# Designing a nanobody against a Papilio odorant-binding protein

The surface covered by the binder was a patch of helix and loop on the general odorant-binding protein 83a-like from Papilio. It combined a largely hydrophobic stretch with a helical face rich in charged side chains. The binder was a nanobody, a single antibody domain with the variable loops CDR1, CDR2 and CDR3.

Target sequence: MQISAILICLLVIQGSQVHATFKRGILECVEESKVSPQLVLQVTSGNWDVREDYRLKVWALCLLLKAKMMSKDGVFHLDVALTGVPENERRTVDKAIDDCLYKTIHKPEETAWHFLRCYHKNHPKYSFL

Starting nanobody: DVQLVESGGGLVQPGGSLRLSCAASGRTYSTAYLGWFRQAPGKAREFVVAIRLAGRTYDAVSLEGRFTISRDNAKNTVYLQINSLRPEDTAVYYCASNSLYGPGLASNPSAYDYWGQGTLVTVSS

This is the structural model for those sequences.
């Protein structure tokens, strides 16, 4: 099964809520990280309990870098993350982000993967994917 | 585009208490930390305390817990309660905001992008 066919199906299922940048980032970041497309399919379909894989963590960092939500040194840009969140939801989203980032994590790819997994497992109303 | 206005400074006696306020406006949704800093005459700007929108706090250990930060989200206002005031607490107190979230950034004045004009606290007998 071809990588592009699987990822195209994922983007279609997620519909118009996925920005063109995220669609392009998913494919580009699979290429850059060399992660198994099967792992990415599981994650983007909602299965965040996959076996940990370093390439999946690199994939996660690649996504956050392209979205400008994180810098290469692991600093999180809260202003970017909260862009487009309605004012009455910002405290809830900030709390979800804080709960997933308050512990120190030294490696940027570890921070990125932990954040994405932690945030999306809490099923927040405003998904980044 | 965050605007910060401090108030509540004044002259107090040693051992007294004071509550400073910081009214935040503008794009406050971008704020990772709202912090209090102070600058005594002839000294560098010093971190006091910071708070996250969600309530987690960070304090300077050297201030021995005499400084307490709190937030009123409905008023978009942050408070600094100063207890057991000492003459060395005499300083201009600044409120500041920082949109970057990460290790060591709560206490780093260089990471704060927006600053109020400050409010003077004078401790004398």
């Amino acid at each position: 099964m071809q990588i592009s066919a699987i990822l195209i199906c994922l983007l279609v299922i997620q519909g118009s809520q996925v920005h063109a940048t995220f669609k392009r980032g998913i494919l580009e970041c699979v290429e850059e990280s060399k992660v198994s497309p099967q792992l990415v399919l599981q994650v983007t379909s909602g299965n965040w309990d996959v076996r940990e894989d370093y390439r999946l963590k690199v994939w996660a960092l690649c996504l956050l870098l392209k979205a400008k939500m994180m810098s290469k040194d692991g600093v999180f840009h809260l202003d970017v993350a909260l862009t487009g969140v309605p004012e009455n939801e910002r405290r809830t989203v900030d709390k979800a982000i804080d709960d997933c980032l308050y512990k120190t994590i030294h490696k940027p790819e570890e921070t990125a993967w932990h954040f994405l997994r932690c945030y999306h497992k809490n099923h927040p109303k405003y998904s980044f994917l | 585009d965050v605007q910060l206005v401090e108030s509540g400074g004044g002259l107090v006696q040693p051992g007294g208490s004071l509550r400073l306020s910081c009214a935040a406006s503008g794009r406050t949704y971008s704020t990772a930390y709202l912090g209090w800093f102070r600058q005594a005459p002839g000294k560098a700007r010093e971190f006091v305390v910071a708070i996250r929108l969600a309530g987690r706090t960070y304090d300077a250990v050297s201030l021995e817990g005499r400084f307490t930060i709190s937030r009123d989200n409905a008023k978009n206002t942050v408070y600094l309660q100063i207890n057991s005031l000492r003459p060395e607490d005499t300083a201009v107190y600044y409120c500041a905001s920082n949109s970057l979230y990460g290790p060591g950034l709560a206490s780093n004045p260089s990471a704060y992008d927006y600053w109020g004009q400050g409010t003077l606290v004078t401790v004398s007998s």

Residues are numbered sequentially along each chain, not by an antibody scheme. Every structure here, and every gain, loss or tie in binding, was computed rather than measured. Each candidate was built from the best design so far, initially the starting nanobody, and compared with it.

## Candidate 1: binder positions 29, 53 and 54

The binder received alanine in place of Tyr29 in CDR1, with glutamate in place of Leu53 and aspartate in place of Ala54 in CDR2. Tyr29 had rested on target Arg90, and Leu53 on target Arg91 and Asp94. Ala54 had touched target Lys95 and made a backbone hydrogen bond to target Asp94.

For these changes, the model expected binding to fall sharply. It found no reliable placement for the binder. New carboxylates near target Asp94 and Asp98 may have been repelled, although the lost aromatic ring could also have mattered.

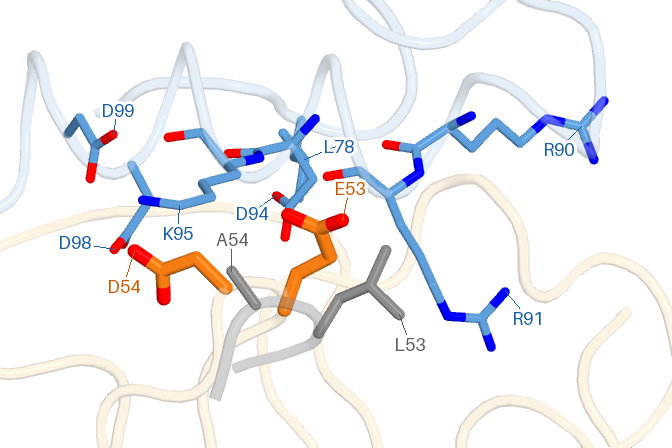
Binder Glu53 and Asp54 are laid onto the earlier pose near target Arg91, Asp94, Lys95 and Asp98, with old side chains gray, new ones orange and target residues blue. Throughout, dashed lines are the polar contacts of just the one model drawn; only those that persist from model to model count as bonds in the text.

## Candidate 2: binder positions 29 and 101

This candidate had glutamine in place of Tyr29, the neighbor of target Arg90, and aspartate in place of Tyr101 in CDR3. Tyr101 had lain against target Phe76 and Leu101, paired backbones with Phe76, and hydrogen-bonded to target Asp98 and the backbone of target Tyr102.

The predicted result was a decrease in binding, and the pose became uncertain. Aspartate plausibly suited neither the hydrophobic neighbors nor target Asp98, but its effect could not be separated from the glutamine's.

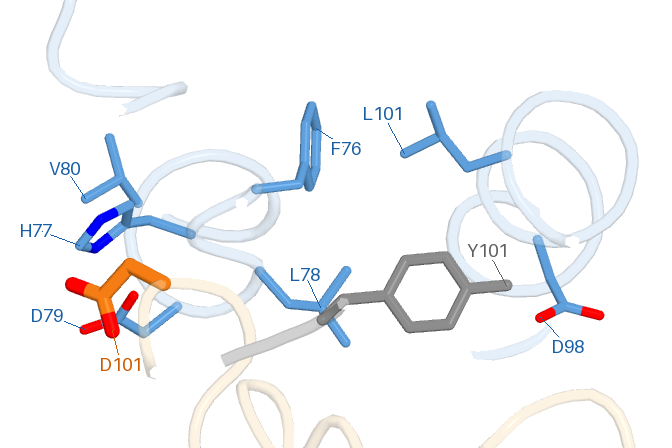
Aspartate in place of binder Tyr101 is laid onto the earlier pose near target Phe76, Asp98 and Leu101.

## Candidate 3: binder position 30

The only change was glycine in place of Ser30, a CDR1 residue that had leaned on target Asp79.

With glycine in place, predicted binding was stronger than for the best design so far, and the change was carried forward. Gly30 formed a backbone-to-backbone hydrogen bond with target Asp79, while binder Ala54 lost its bond to target Asp94. Glycine's small size and flexibility probably let the loop settle more comfortably.

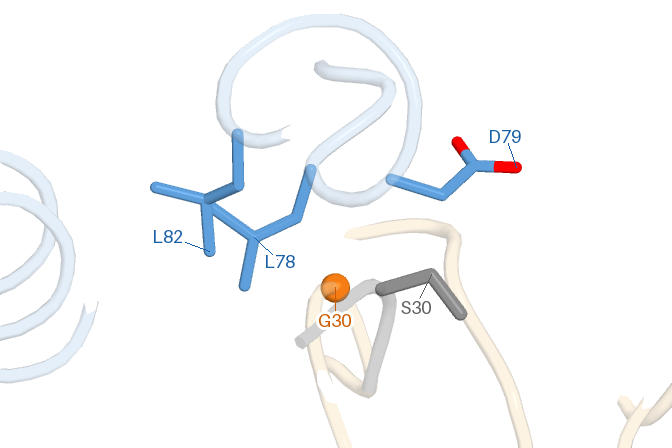
Glycine in place of binder Ser30 appears beside target Leu78, Asp79 and Leu82.

## Candidate 4: binder position 52

Here CDR2 had leucine in place of Arg52, which had formed salt bridges with target Asp94 and Asp98.

Adding leucine was expected to make little difference to binding, and arginine stayed. Leu52 only grazed target Tyr102. Binder Tyr101 gained contact with target Leu78, and Gly30 lost its bond to target Asp79. The salt bridges were apparently dispensable, perhaps because exposed charges give up favorable contacts with water when they pair.

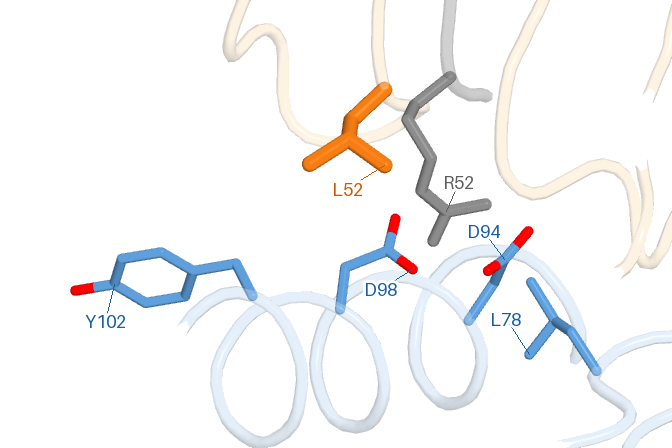
Leucine in place of binder Arg52 is shown with target Leu78, Asp94, Asp98 and Tyr102.

## Candidate 5: binder position 99

This candidate put valine in place of Ser99 in CDR3. The serine had paired backbones with target Leu78 and touched target Asp79.

Once valine was considered, binding was expected to decrease relative to the best design so far. Val99 kept both interactions, and binder Arg56 gained a salt bridge to target Asp99, but binder Tyr29 left target Leu82. The contacts did not clearly explain the decline, though a small polar side chain may sit better beside an aspartate.

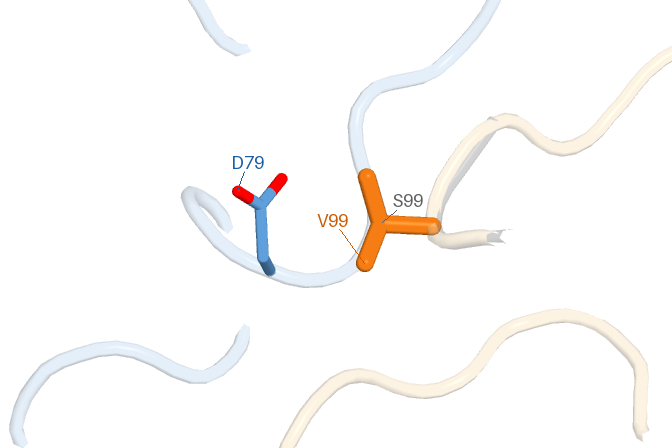
Valine in place of binder Ser99 is drawn next to target Asp79.

## Candidate 6: binder positions 99, 101 and 105

CDR3 received asparagine in place of Ser99, phenylalanine in place of Tyr101 and arginine in place of Leu105. Ser99 had met target Leu78 and Asp79, Tyr101 had hydrogen-bonded to target Phe76 and Asp98, and Leu105 had covered target Val75.

For this combination, the model expected a steep fall in binding and offered no dependable pose. Phenylalanine lacks the hydroxyl suited to target Asp98, and arginine brings charge to a hydrophobic contact. Either, or the asparagine, could have contributed.

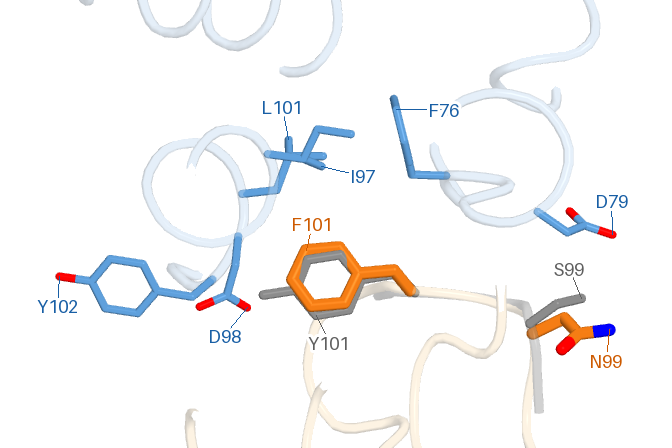
Binder Phe101 and Asn99 are shown with target Phe76, Asp79, Asp98 and Leu101.

## Candidate 7: binder positions 30, 100 and 101

The changes were tyrosine in place of Gly30, tryptophan in place of Leu100 and valine in place of Tyr101. Gly30 had bonded to target Asp79, Leu100 had rested on target Val75 and His77, and Tyr101 had reached target Asp98, Leu101 and Tyr102.

The predicted effect was a large decrease in binding, with no trustworthy arrangement of the complex. The new rings may have crowded the interface, while valine probably left the tyrosine's space unfilled.

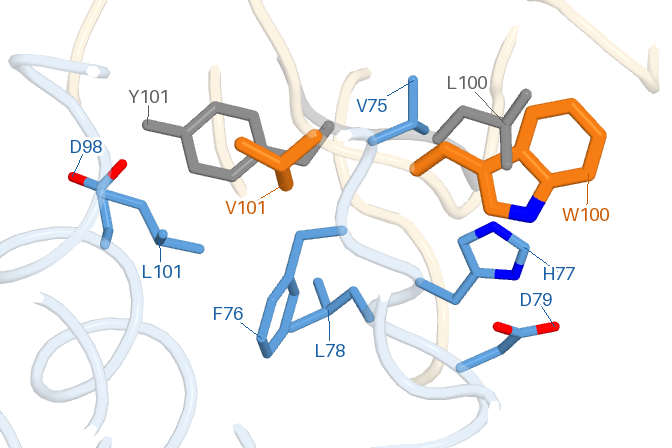
Binder Val101 and Trp100 appear with target Val75, Phe76, His77, Asp98 and Leu101.

## Candidate 8: binder positions 53 and 54

CDR2 took phenylalanine in place of Leu53 and serine in place of Ala54. Leu53 had lain on target Asp94, while Ala54 had only brushed target Asp94, Lys95 and Asp98.

With this pair in place, modelled binding was stronger than for the best design so far, and both were kept. Phe53 spanned target Arg91 and Asp94, and Ser54 hydrogen-bonded to target Asp98. Binder Arg56 also gained contacts with target Asp98 and Asp99, as did Tyr101 with target Ile97. A hydroxyl suits a carboxylate and a ring offers broad contact, so either change may have helped.

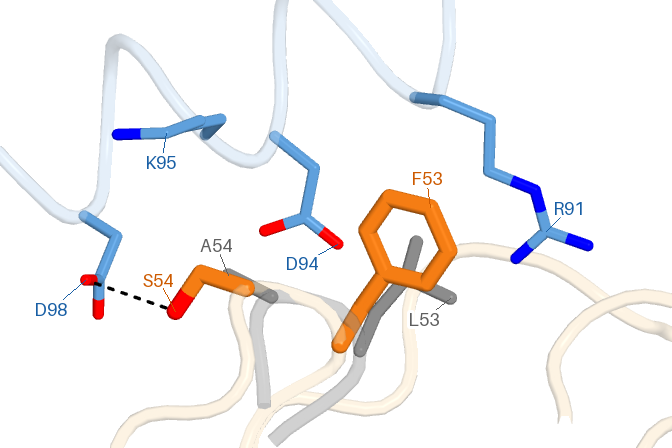
Binder Phe53 and Ser54 are drawn against target Arg91, Asp94, Lys95 and Asp98.

## Candidate 9: binder positions 98 and 99

The binder had leucine in place of Asn98, which had made no lasting target contact, and arginine in place of Ser99, the partner of target Leu78 and Asp79.

Adding these changes was expected to weaken binding, and they were dropped. Leu98 still made no lasting contact, while Arg99 kept the backbone bond and added a salt bridge to target Asp79. Binder Tyr101 traded packing on target Ile97 for target Phe76. Either change may have disturbed the shape of CDR3 enough to outweigh the new charge pair.

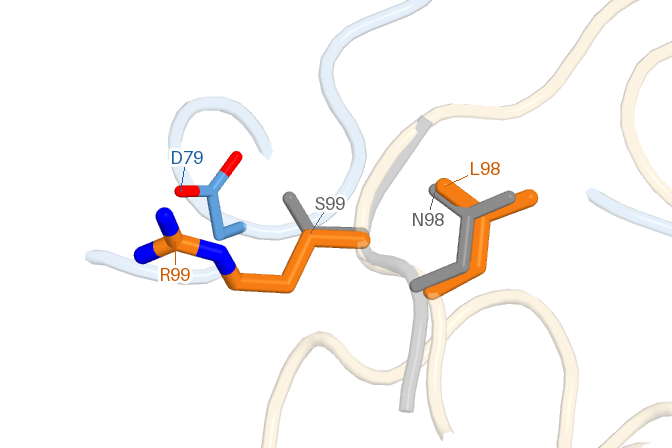
Binder Arg99 and Leu98 are shown near target Asp79.

## Candidate 10: binder positions 56, 58 and 101

This candidate carried glutamine in place of Arg56, phenylalanine in place of Tyr58 and arginine in place of Tyr101. Arg56 had formed salt bridges with target Asp98 and Asp99, and Tyr58 had skimmed target Asp98 and Tyr102. Tyr101 had lain against target Ile97, Asp98 and Leu101.

Once these were considered, binding was expected to drop far below that of the best design so far. Gln56 and Phe58 had no steady hold on the target. Arg101 kept the backbone bond to target Phe76 and formed salt bridges with target Asp94 and Asp98, but binder Ala32, Phe53 and Ser54 each lost an interaction. The new charge pairs apparently could not make up for what was lost.

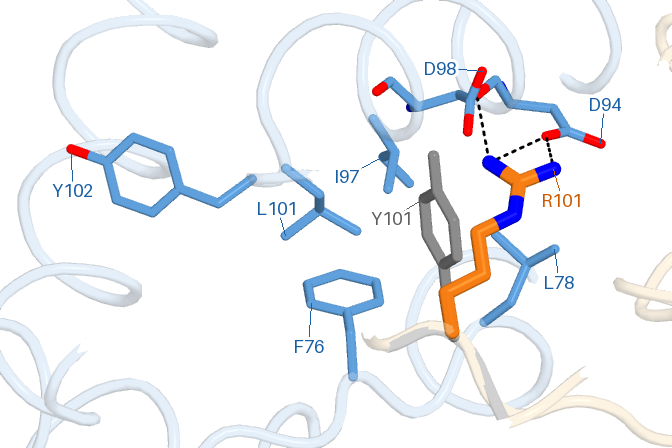
Arginine in place of binder Tyr101 is shown among target Phe76, Leu78, Asp94, Asp98 and Leu101.

## Candidate 11: binder positions 30, 54 and 100

The binder received arginine in place of Gly30, threonine in place of Ser54 and proline in place of Leu100. Gly30 now sat lightly against target Leu78, Asp79 and Leu82. Ser54 had bonded to target Asp98, and Leu100 had covered target Val75 and His77.

For this set, the model expected binding to fall greatly, and it could not position the binder with confidence. Arginine may have been too bulky, and proline may have distorted the stretch of CDR3 that paired with the target's backbone.

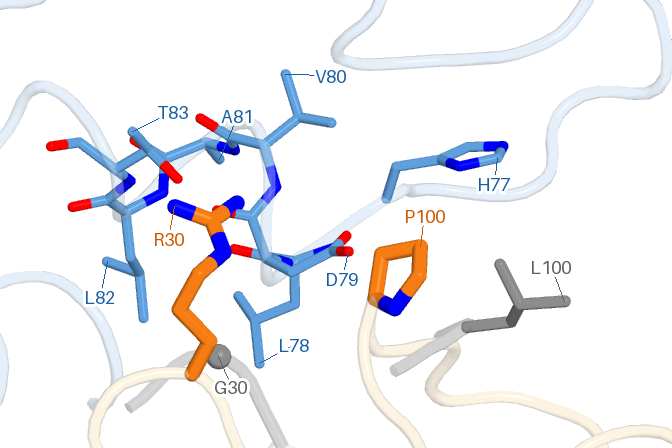
Binder Pro100 and Arg30 are laid onto the earlier pose near target His77, Leu78, Asp79 and Leu82.

## Candidate 12: binder positions 32 and 101

The changes were methionine in place of Ala32, a CDR1 residue touching target Leu78, and isoleucine in place of Tyr101, which had contacted target Phe76, Ile97, Asp98 and Leu101.

The computed outcome was a large loss of binding, without a settled pose. Methionine may have overfilled a small space, and isoleucine offers neither a flat ring nor a hydroxyl.

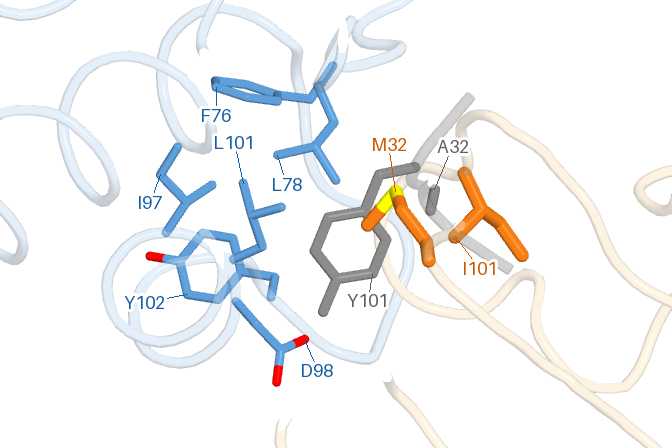
Binder Ile101 and Met32 appear with target Phe76, Leu78, Ile97, Asp98 and Leu101.

## Candidate 13: binder positions 30, 52 and 101

This candidate had leucine in place of Gly30, isoleucine in place of Arg52 and phenylalanine in place of Tyr101. Gly30 had been close to target Asp79, Arg52 had paired with target Asp94 and Asp98, and Tyr101 had hydrogen-bonded to that same Asp98.

With these in place, predicted binding was far weaker than for the best design so far, and no convincing pose emerged. Since leucine had been tolerated at binder position 52, suspicion fell more on crowding at 30 or the missing hydroxyl at 101, though neither was isolated.

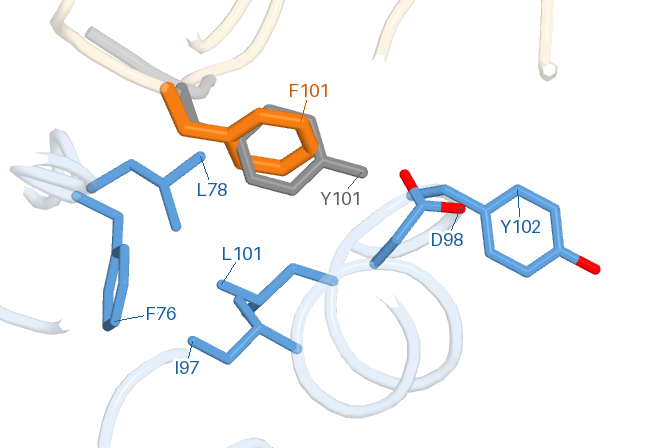
Phenylalanine in place of binder Tyr101 is laid onto the earlier pose near target Phe76, Ile97, Asp98 and Leu101.

## Candidate 14: binder positions 53 and 105

The binder took isoleucine in place of Phe53, which had spanned target Arg91 and Asp94, and alanine in place of Leu105, which had touched target Val75.

Adding the pair was expected to make binding weaker. Ile53 retained only target Asp94, and Ala105 no longer reached the target steadily. Binder Ala32 slipped from target Leu78, and Ser54 and Arg56 fitted less closely against target Asp98. Reduced hydrophobic contact was a plausible cause.

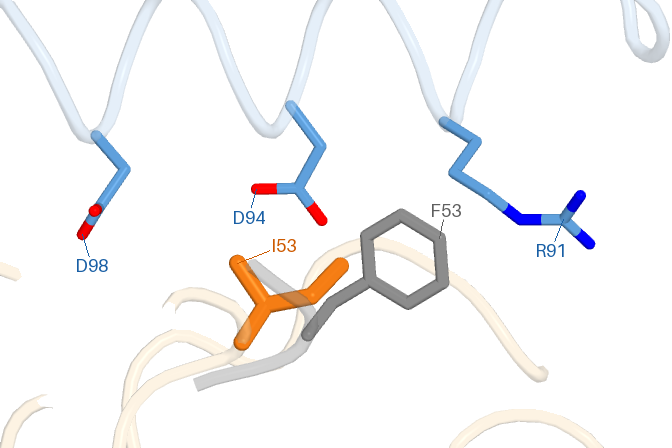
Isoleucine in place of binder Phe53 is drawn with target Arg91, Asp94 and Asp98.

## Candidate 15: binder position 31

CDR1 had serine in place of Thr31, which had made only glancing contact with target Leu78 and Asp94.

Once serine was considered, binding was expected to stay about level with the best design so far, and threonine remained. Ser31 still grazed target Leu78. Binder Gly30 gained a bond to target Asp94, and Arg52 exchanged its salt bridge there for bonds to the target's backbone. Threonine's methyl group seemed to contribute little.

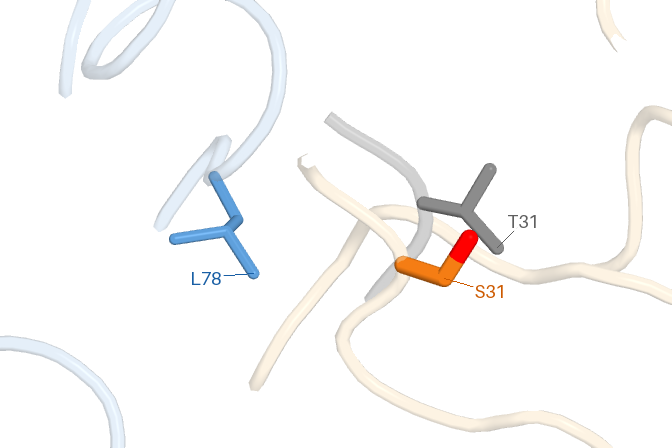
Serine in place of binder Thr31 is shown beside target Leu78.

## Candidate 16: binder positions 53, 54 and 100

The changes were tryptophan in place of Phe53, threonine in place of Ser54 and tyrosine in place of Leu100. The old residues had met target Arg91 and Asp94, target Asp98, and target Val75 and His77, respectively.

For these larger side chains, the model expected binding to fall. All kept their partners, Trp53 added a hydrogen bond to target Asp94, and Thr54 reached target Lys95. Binder Ala32 lost target Leu78, but the contacts did not readily account for the result.

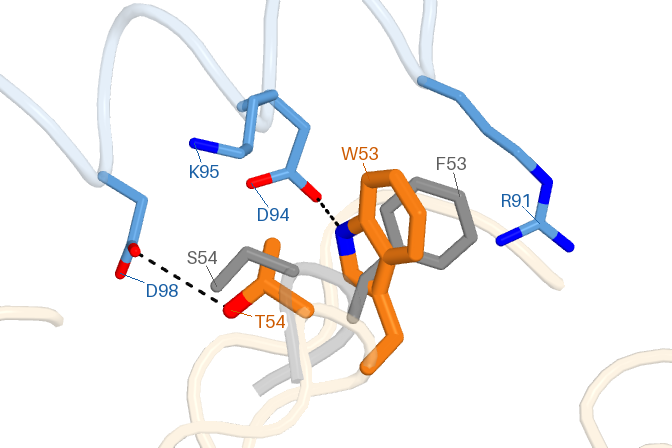
Binder Trp53 and Thr54 are shown with target Arg91, Asp94, Lys95 and Asp98.

## Candidate 17: binder positions 53, 58 and 105

The binder received leucine in place of Phe53, asparagine in place of Tyr58 and isoleucine in place of Leu105. Phe53 had covered target Arg91 and Asp94, Tyr58 had brushed target Asp98 and Tyr102, and Leu105 had rested on target Val75.

The predicted effect was an increase in binding, and all were kept. Leu53 lay along target Asp94, Lys95 and Asp98, Asn58 made no steady contact, and Ile105 still covered target Val75. Binder Thr28 gained a hydrogen bond to target Arg91, and Tyr29 gained bonds to target Glu87 and Arg90. Binder Ala32 left target Leu78, and Arg52 lost its salt bridge to target Asp94. A shift in seating may have favored CDR1, but no single change could be credited.

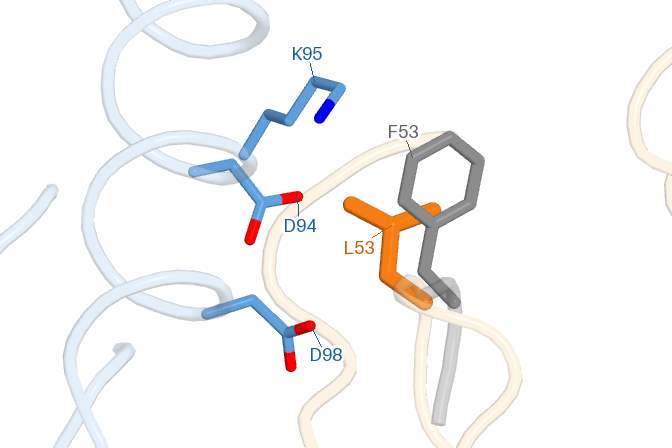
Leucine in place of binder Phe53 appears with target Asp94, Lys95 and Asp98, the old binder laid onto the new pose.

## The resulting design

Candidate 17 was the best overall, with a confidently modelled interface and predicted binding far above that of the start. It differed from the starting nanobody by Gly30, Ser54, Asn58 and Ile105, position 53 having returned to leucine.

Final nanobody: DVQLVESGGGLVQPGGSLRLSCAASGRTYGTAYLGWFRQAPGKAREFVVAIRLSGRTNDAVSLEGRFTISRDNAKNTVYLQINSLRPEDTAVYYCASNSLYGPGIASNPSAYDYWGQGTLVTVSS

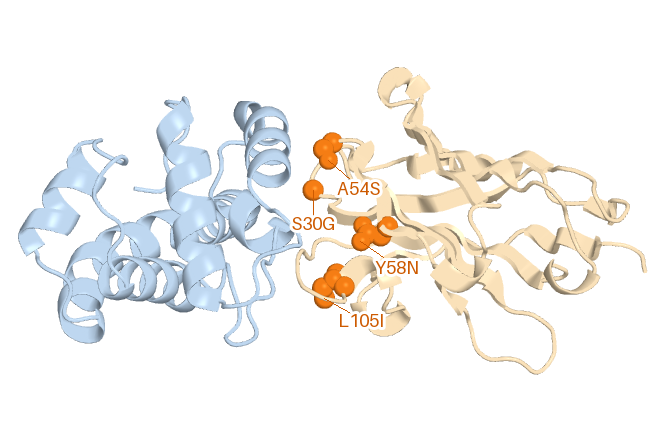
The whole final complex shows the target in pale blue and the binder in pale orange, with side chains that differ from the start as orange spheres.

## What this target wanted from a binder

The predictions favored a CDR3 that paired backbones with target Phe76 and Leu78 through binder positions 101 and 99. Tyrosine suited 101, its ring among hydrophobic residues and its hydroxyl available to target Asp98. Every candidate that replaced it fared worse, though always with other changes present. Small, polar serine was favored at 99, with medium-sized aliphatic side chains at 100 and 105 over target Val75.

Along the charged helix, the favored binder had tyrosine at 29 facing target Glu87 and Arg90, glycine at 30, leucine at 53, and serine at 54 bonding to target Asp98. Arg52 also engaged that aspartate, yet leucine did about as well when tried.

The predictions argued against acidic residues near target Asp94 and Asp98, bulk at binder positions 30, 32 and 100, and proline at 100. They also disfavored alanine or arginine at 105. All these cautions came from combined changes and so remained tentative. Extra salt bridges or hydrogen bonds were no guarantee of better predicted binding.